# Fitting a nanobody to HypA

The starting design is a 125-residue nanobody set against a helix and a strand of HypA, a hydrogenase maturation factor from Carboxydothermus. All structures and binding effects here come from computation, and none is a laboratory measurement.

Target sequence: MHETALMESVLEILRESAKANGIQKITKVKLKVGELTNALPEALELAFEAAKGDLLAKNAVLEIEQVKAQIFCRNCRKISTIDCFSSYCLHCFSSNVKIIAGDELLIDYYEGE

Starting nanobody: QVQLVESGGGVVQPGRSLRLSCAASGSISDLTIMGWYRQAPGKQRELVASISSGGGTTNYADSVKGRFTISRDNSKNTMYLQMNSLKPEDTAVYYCYAFRFEYRPGQGPQLYNYWGQGTQVTVSS

Folding the sequences together gives this model.
């Protein structure tokens, strides 16, 4: 599954980071999840629970912040918040736009001891 | 994309203090973890201290516990290392380090490691 493979990648990277930084146990993982990633929070939580079974992350909790999609219009220089698929500025309808938020999943931070 | 610049290094006598700063070109709230590494001549680079982006988790090498304190100020996009009771063994180039993970559809998972250029700390009488 998309969310399963993604969460396995997240946890592997966090395990390597924790090892490199002398952290013995991960207690919390915070993600920022852009709406344009199509990663479902409920599916990410299920995938996290399934993937966290080792001693390092066994008792870790997952926190998810959803991030709305935003585009910048190069034509009229206004920002549009999009809540469905759109490749056009909502102000002038130009297609000359750039995604500026909501297209990424980020590990915001993790905590451990 | 993120540039890290260290400052505050120098030559000091044993027992004195220094404060290192690591300024980032972008928001440090998006970085998963930040830290300080050091490398003495002829030795491997070693972790000195690390701090989570939320600031709730800090970790220190045994050789610096009780003497060094890592902190961060997200409003200034800066991380600090307060180094007290310096010893000749602390002589090294100190590097700022940060780590960011991102996933984008179509590109897959991406891992970015960011390193500063280093600042020299020399502890000698």
């Amino acid at each position: 599954m998309h969310e399963t493979a993604l969460m396995e990648s997240v946890l592997e990277i966090l395990r390597e980071s924790a090892k490199a930084n002398g952290i013995q146990k991960i207690t919390k993982v915070k993600l920022k999840v852009g709406e344009l990633t199509n990663a479902l929070p409920e599916a990410l939580e299920l995938a996290f629970e399934a993937a966290k079974g080792d001693l390092l992350a066994k008792n870790a909790v997952l926190e998810i912040e959803q991030v709305k999609a935003q585009i910048f219009c190069r034509n009229c220089r206004k920002i549009s918040t999009i809540d469905c698929f759109s490749s056009y500025c909502l102000h002038c309808f130009s297609s000359n736009v750039k995604i500026i938020a909501g297209d990424e999943l980020l590990i915001d931070y993790y905590e451990g001891e | 994309q993120v540039q890290l610049v260290e400052s505050g290094g120098g030559v000091v006598q044993p027992g004195r203090s220094l404060r290192l700063s690591c300024a980032a070109s972008g928001s440090i709230s998006d970085l998963t973890i930040m830290g300080w590494y050091r490398q003495a001549p002829g030795k491997q680079r070693e972790l000195v201290a690390s701090i989570s982006s939320g600031g709730g988790t800090t970790n220190y090498a045994d050789s610096v516990k009780g003497r060094f304190t890592i902190s961060r100020d997200n409003s200034k996009n800066t991380m600090y290392l307060q180094m007290n009771s310096l010893k000749p063994e602390d002589t090294a180039v100190y590097y700022c380090y940060a780590f960011r993970f991102e996933y984008r559809p179509g590109q897959g998972p991406q891992l970015y490691n960011y390193w500063g250029q280093g600042t020299q700390v020399t502890v000698s009488s």

Residues are numbered sequentially along each chain, with no antibody numbering scheme. In the binder's CDR3 loop, Phe101 and Tyr103 form backbone hydrogen bonds with target Ile107 and Leu105, while their rings reach the target helix. Binder Arg100 and Arg104 form salt bridges with target Glu104. CDR1 and CDR2 lie farther along the strand and near target Asn21.

A script chooses the swaps, all in the binder, and each trial is built on and compared with the running best.

1. What does p.Ser52Lys do in CDR2? It is predicted to be very harmful. Binder Ser52 only grazes target Tyr110 and Glu111, and with lysine the complex cannot be placed reliably. A positive charge might seem to suit the glutamate, but the long side chain may not fit here. The starting design stays.

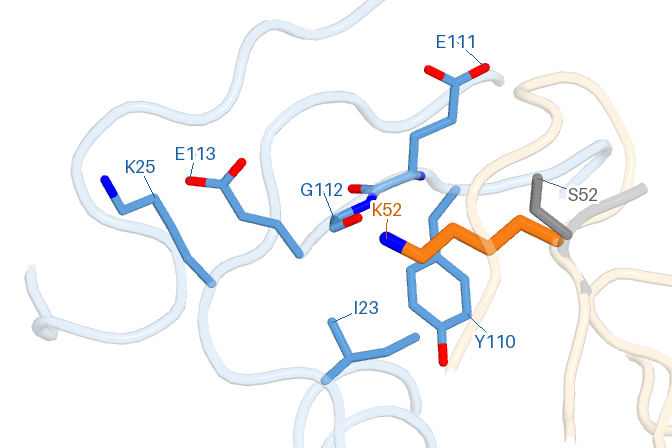
The p.Ser52Lys variant laid onto the earlier pose near target Tyr110 and Glu111, with the old side chain gray, the new one orange and target residues blue. These views use one predicted model apiece and draw its polar contacts as dashes; the text goes by what most predictions agree on, which may be fewer bonds.

2. How does p.Tyr103Val fare in CDR3? Predicted binding is much weaker. Binder Tyr103 rests against target Leu6 and Leu105, and the valine variant has no dependable placement. Valine is hydrophobic and common in strands, but it probably cannot replace the broad surface of a ring. Tyrosine is kept.

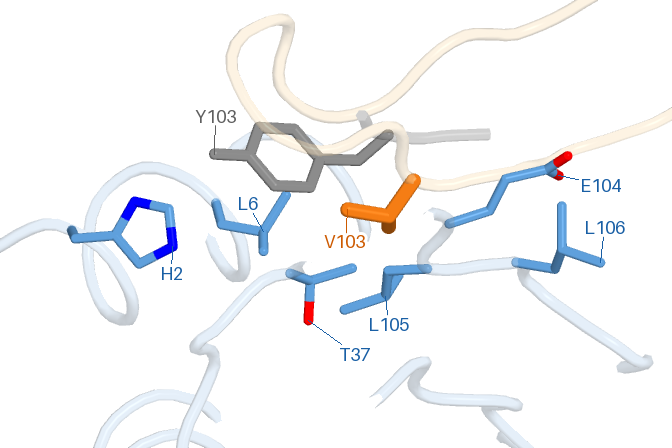
The p.Tyr103Val variant laid onto the earlier pose beside target Leu6 and Leu105.

3. What comes of p.Tyr103Asp/p.Pro105Gly? The pair comes out far behind in the prediction and is dropped. Aspartate puts a charge where the binder's tyrosine meets target Leu6 and Leu105, while glycine removes a rigid proline that leans on target Thr37. Either could account for the uncertain docking that follows.

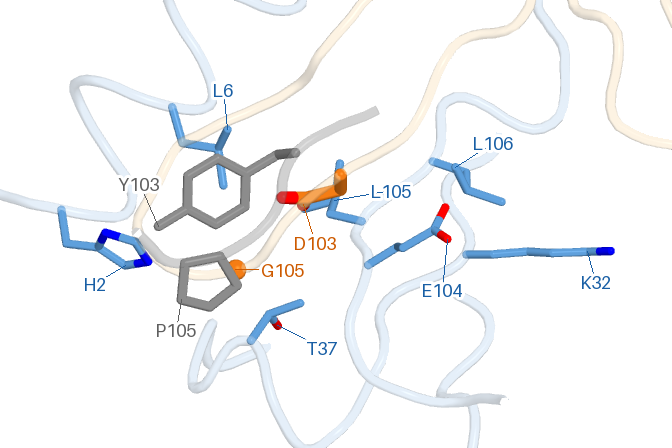
The p.Tyr103Asp/p.Pro105Gly variant laid onto the earlier pose near target Leu6, Thr37 and Leu105.

4. Where does p.Ser52Thr/p.Tyr103Arg leave the design? It is a much poorer predicted binder, without a trustworthy pose, and is set aside. Threonine adds just a methyl group near target Tyr110, whereas arginine brings a charge to target Leu6 and Leu105. Arginine is the likelier culprit, though this trial cannot separate the two.

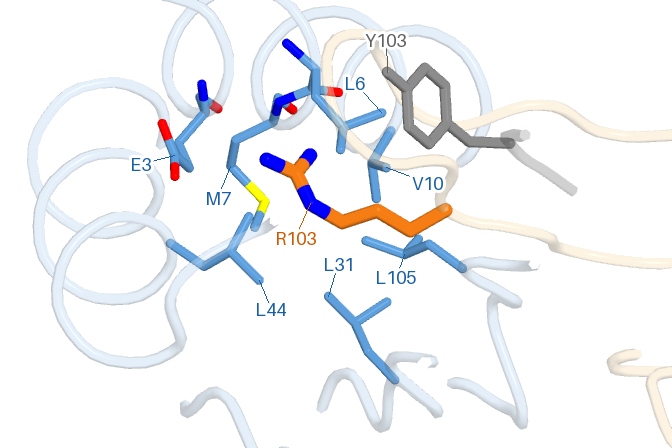
The p.Tyr103Arg swap, with the variant laid onto the earlier pose among target Leu6, Val10 and Leu105.

5. What happens with p.Ser29Lys/p.Thr57Pro, in CDR1 and CDR2? Computed binding goes down. Binder Ser29 only skims target Asp108, but Thr57 lies against target Glu111 and Gly112 and hydrogen-bonds to the latter's backbone. Proline has no hydroxyl or backbone NH to donate, which may matter, although the variant's position is too uncertain to tell. Neither swap is kept.

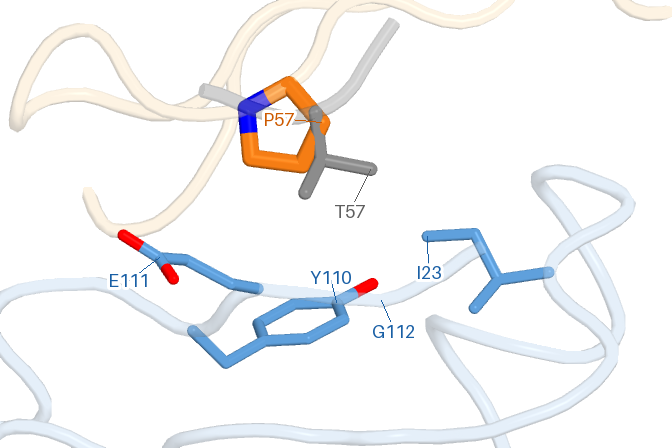
The p.Thr57Pro swap beside target Glu111 and Gly112.

6. What is the effect of p.Leu31Phe/p.Ser50Leu? Together they are predicted to be very harmful. Binder Leu31 sits at the edge of target Asp108, and Ser50 at the edge of target Asn21. Both swaps add hydrophobic bulk beside polar residues, and no convincing complex emerges, so both are dropped. A light contact need not mean there is room to spare.

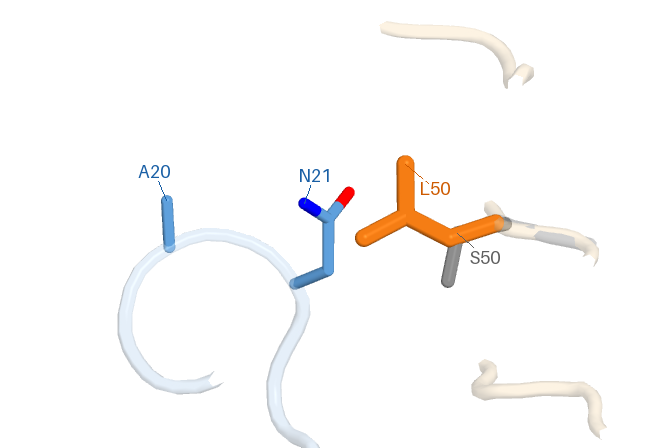
The p.Ser50Leu swap, with the variant laid onto the earlier pose by target Ala20 and Asn21.

7. How does p.Ile33Leu/p.Gly54Asn compare? It comes out ahead in the prediction and becomes the running best. In CDR2, Asn54 settles against target Tyr109, which glycine hardly reached. In CDR1, Leu33 touches target Asn21 and Tyr110 more lightly than isoleucine did. Elsewhere, binder Phe101 gains target Leu6, and binder Asp30 loses its salt bridge to target Lys32. The added packing may outweigh the losses, but neither swap can be credited alone.

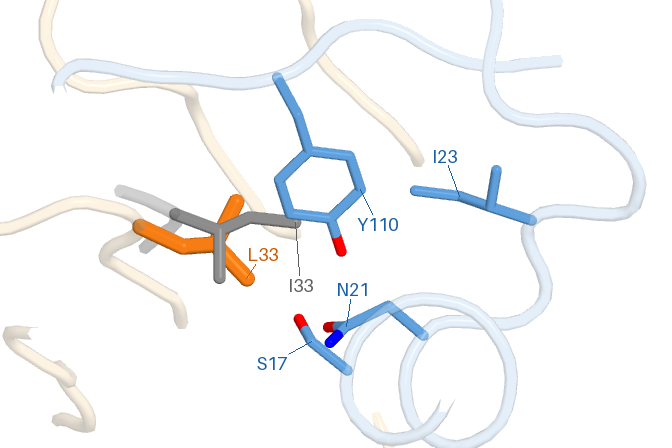
The p.Ile33Leu swap near target Ser17, Asn21 and Tyr110.

8. What follows from p.Thr32Ile/p.Pro109Gly? Predicted binding is far weaker, and the pair is discarded. Binder Thr32 both touches target Ile107 and hydrogen-bonds to its backbone, while binder Pro109 rests on target Ser9. Losing threonine's hydroxyl or loosening CDR3 with glycine could each explain why the variant finds no clear seat.

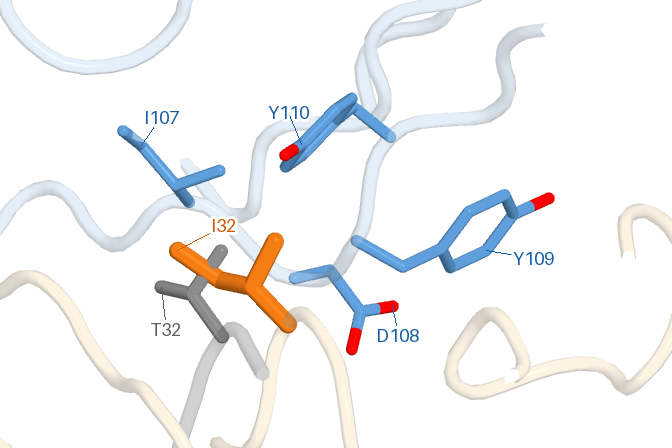
The p.Thr32Ile swap beside target Ile107 and Asp108.

9. What does p.Tyr103Thr/p.Pro105His bring? Computed binding falls sharply, and the running best is unchanged. A small polar side chain replaces the ring against target Leu6 and Leu105, and histidine replaces the proline at target Thr37. The pose is unresolved, as with the earlier losses of this ring, though histidine may contribute.

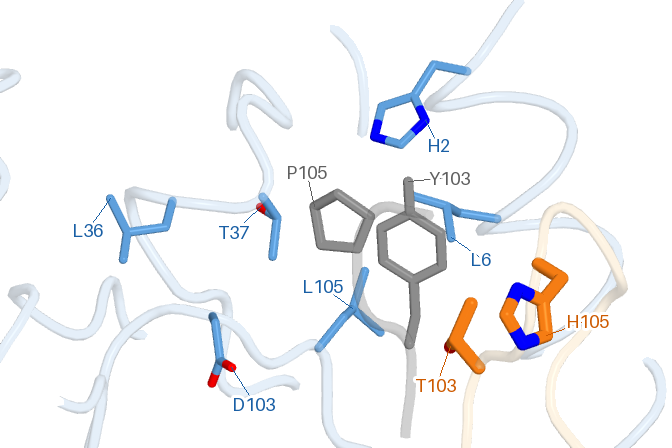
The p.Tyr103Thr/p.Pro105His swaps near target Leu6, Thr37 and Leu105.

10. How does the design take p.Ser52Tyr/p.Leu111Met? It becomes a far poorer predicted binder, so neither swap stays. Binder Ser52 brushes target Tyr109 and Tyr110, and Leu111 in CDR3 meets target Ile13. The variant cannot be docked with confidence. Like lysine, tyrosine may be too large for position 52, but the more flexible methionine could share the blame.

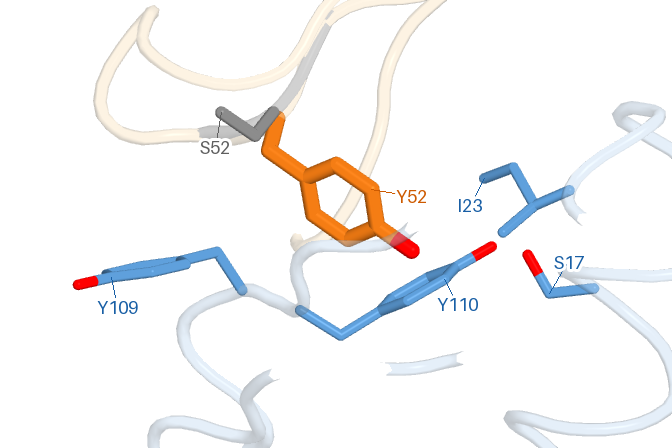
The p.Ser52Tyr swap, with the variant laid onto the earlier pose near target Tyr109 and Tyr110.

11. What is the result of p.Phe101Ala/p.Tyr103Phe? It comes out behind in the prediction and is not kept. Binder Ala101 holds target Ile107, with a backbone hydrogen bond, but gives up target Leu6, Val10 and Ile13. Binder Phe103 keeps tyrosine's contacts and spreads to target Ser9, Val10, Ile13 and Ile107. Binder Pro109 also gains target Ile13, while Phe99 loses target Ser17. One ring seems to cover part of the space the other vacates, without fully replacing it.

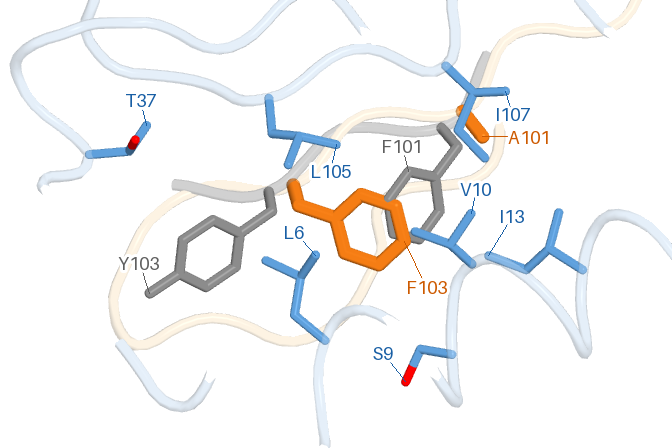
The p.Phe101Ala/p.Tyr103Phe swaps among target Leu6, Val10, Ile13 and Ile107.

12. What does p.Asn54Gly/p.Phe101Leu do? Computed binding drops steeply, and both swaps are rejected. Glycine removes the binder side chain that meets target Tyr109. Leucine replaces the ring spanning target Leu6, Val10, Ile13 and Ile107. The starting design docks with Gly54, so the now doubtful pose points more toward leucine, although that swap is not isolated.

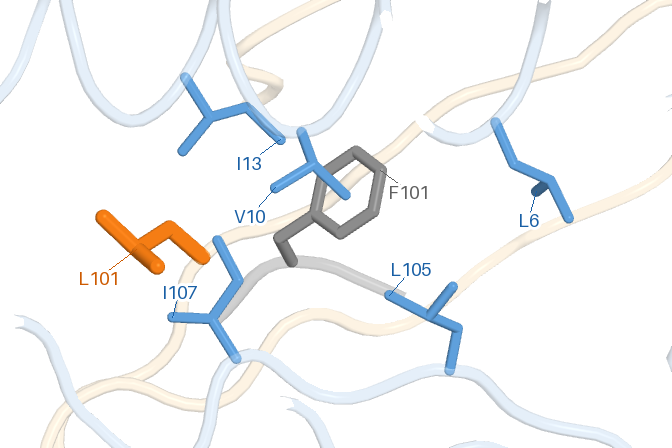
The p.Phe101Leu swap facing target Leu6, Val10, Ile13 and Ile107.

13. How does p.Ser50Gln/p.Phe101Met turn out? It is predicted to be very harmful and is left behind. Glutamine lengthens a binder side chain close to target Asn21. Methionine suits the greasy character of target Val10, Ile13 and Ile107, but lacks a ring's flat, rigid shape. With no reliable structure, crowding and poorer packing both remain possible causes.

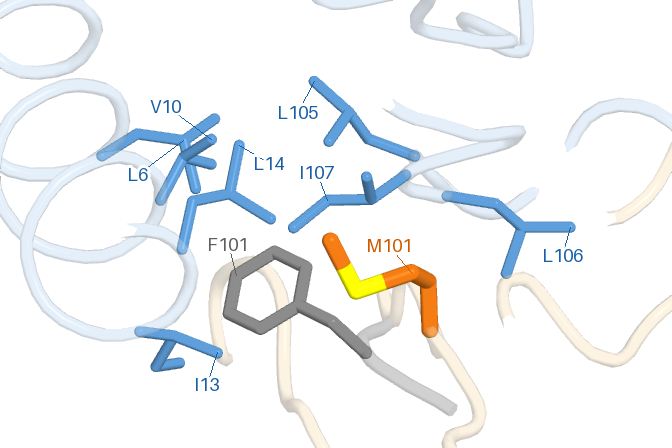
The p.Phe101Met swap, with the variant laid onto the earlier pose near target Val10, Ile13 and Ile107.

14. What comes of p.Ser29Leu/p.Ser52Thr? Predicted binding is stronger, and both swaps join the running best. Their own contacts hardly explain it: binder Leu29 still only skims target Asp108, and Thr52 only brushes target Tyr109 and Tyr110. Binder Leu33, however, now sits firmly against target Asn21 and Tyr110, suggesting an indirect adjustment. Threonine is tolerated here, which strengthens the case against arginine in trial 4.

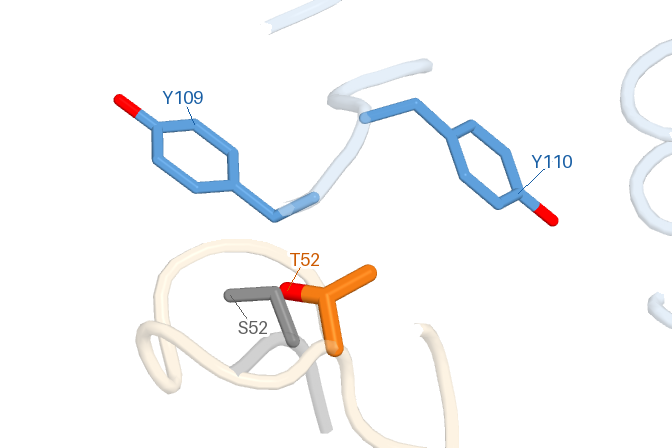
The p.Ser52Thr swap beside target Tyr109 and Tyr110.

15. What is the effect of p.Ser53Ala/p.Glu102Tyr? The variant is a poorer predicted binder and is passed over. Tyrosine removes the binder's negative charge near target Glu104 and lies against that residue and target Leu106. But binder Ala53 loses serine's hydrogen bond to the backbone of target Asp108, and binder Pro109 leaves target Ser9. Those losses may outweigh any relief from charge repulsion.

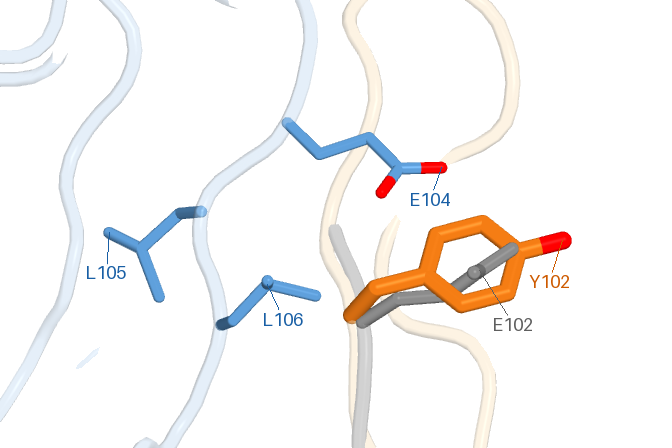
The p.Glu102Tyr swap next to target Glu104 and Leu106.

16. How does p.Thr57Asn/p.Phe101Arg fare? It falls far behind in the prediction, and the running best holds. The nanobody adopts a different pose, in which its Asn57 has no lasting contact to replace the hydrogen bond to target Gly112. Binder Arg101 is away from the hydrophobic patch and just grazes target Asn21 and Ile23. The cost of burying a charge is a plausible reason for the move.

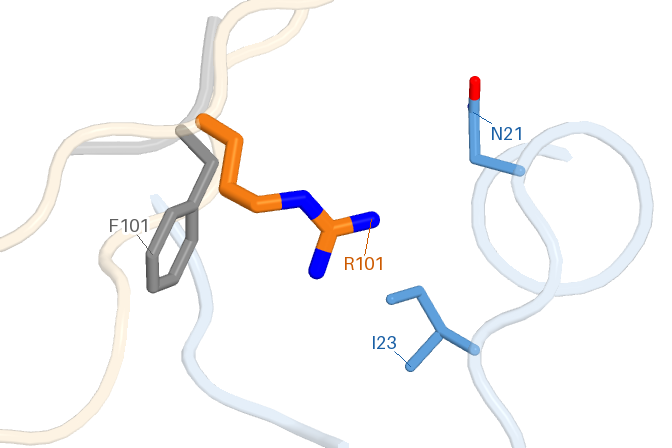
The p.Phe101Arg swap near target Asn21 and Ile23, with the old binder laid onto the new pose.

17. What happens with p.Glu102His/p.Pro105Asn? Computed binding goes down, so the pair is dropped. Binder His102 replaces a like-charge approach to target Glu104 with a hydrogen bond and also touches target Leu106. Binder Asn105 stays against target Thr37 and adds hydrogen bonds to the backbone of target Leu36 and Thr37. These contacts do not explain the decline, though proline's stiffness may be missed.

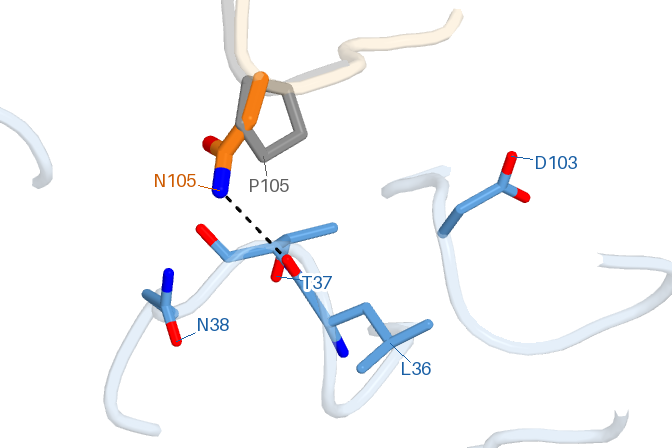
The p.Pro105Asn swap beside target Leu36 and Thr37.

18. What does p.Phe101Tyr do on its own? It is predicted to be helpful and enters the running best. The binder's ring stays against target Val10, Ile13 and Ile107, and now also touches and hydrogen-bonds to target Ser9. Its contact with target Leu6 goes, as does that of binder Pro109 with target Ser9. Tyrosine seems to suit a hydrophobic patch with a polar rim, offering a ring to one and a hydroxyl to the other.

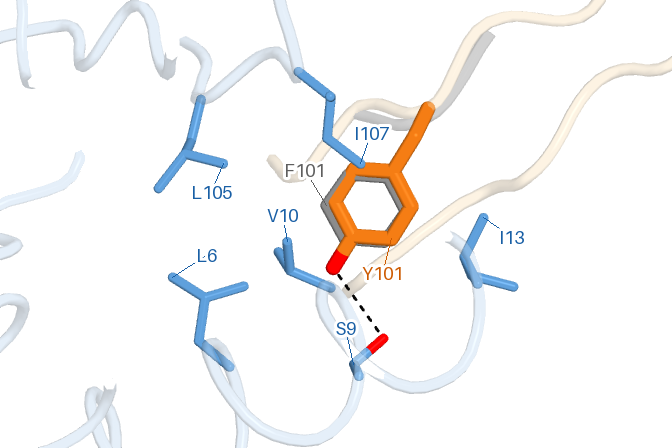
The p.Phe101Tyr swap among target Ser9, Val10, Ile13 and Ile107.

19. What does p.Tyr103Ile do on its own? Predicted binding is much weaker, and tyrosine stays. Binder Ile103 still meets target Leu6 and Leu105 and keeps the backbone hydrogen bond to the latter, while binder Tyr101 gains one to target Ile107. The contacts therefore do not account for the loss. As with valine, a branched side chain may simply fill the site less well than a ring.

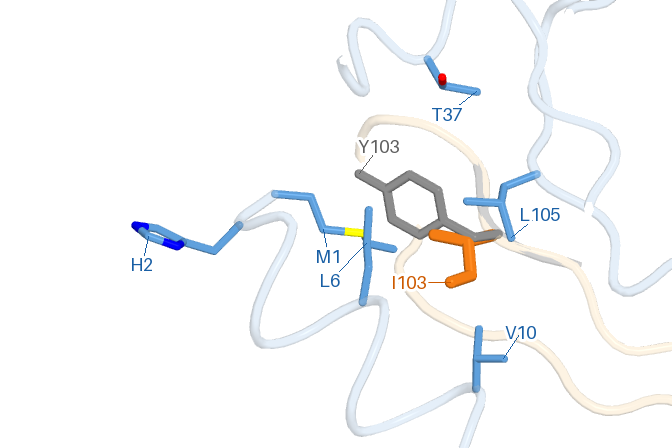
The p.Tyr103Ile swap beside target Leu6 and Leu105.

The best design overall is the one from trial 18, carrying p.Ser29Leu/p.Ile33Leu/p.Ser52Thr/p.Gly54Asn/p.Phe101Tyr. Its predicted binding is far stronger than that of the starting design, and its modelled interface is moderately confident.

Final nanobody: QVQLVESGGGVVQPGRSLRLSCAASGSILDLTLMGWYRQAPGKQRELVASITSNGGTTNYADSVKGRFTISRDNSKNTMYLQMNSLKPEDTAVYYCYAFRYEYRPGQGPQLYNYWGQGTQVTVSS

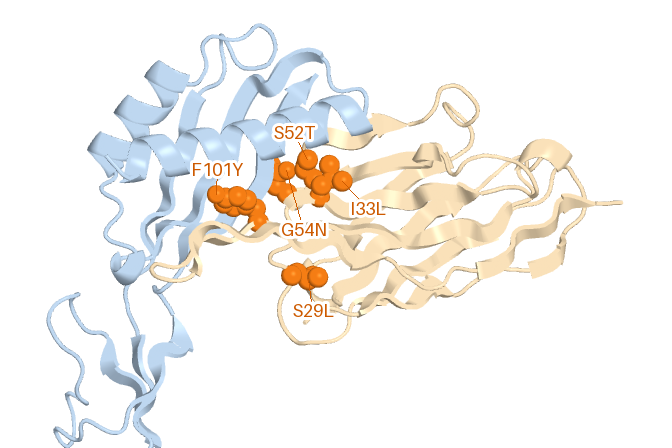
The whole final complex, with the target pale blue, the binder pale orange and the side chains that differ from the start as orange spheres.

So what does HypA want from a binder? Above all, the predictions favor aromatic rings at binder positions 101 and 103, between the target's helix and strand. Tyr101 covers target Val10, Ile13 and Ile107 and hydrogen-bonds to target Ser9. Tyr103 covers target Leu6 and Leu105 and pairs with the strand's backbone. Every variant that gives up either ring for an aliphatic, polar or charged side chain falls behind.

Around that core, the favored design keeps binder Thr32, Ser53 and Thr57 as small hydrogen-bonding partners for the target backbone, and Pro105 against target Thr37, although these are only tested in paired swaps. Binder Leu33 and Asn54 meet target Tyr110 and Tyr109, respectively. Binder Arg100 and Arg104 complement the acidic patch around target Glu104, but are never varied.

The predictions also favor small side chains at binder positions 50 and 52, with serine at the first and serine or threonine at the second. They argue against adding bulk there, putting charge into the hydrophobic patch, or trusting a swap just because it adds hydrogen bonds.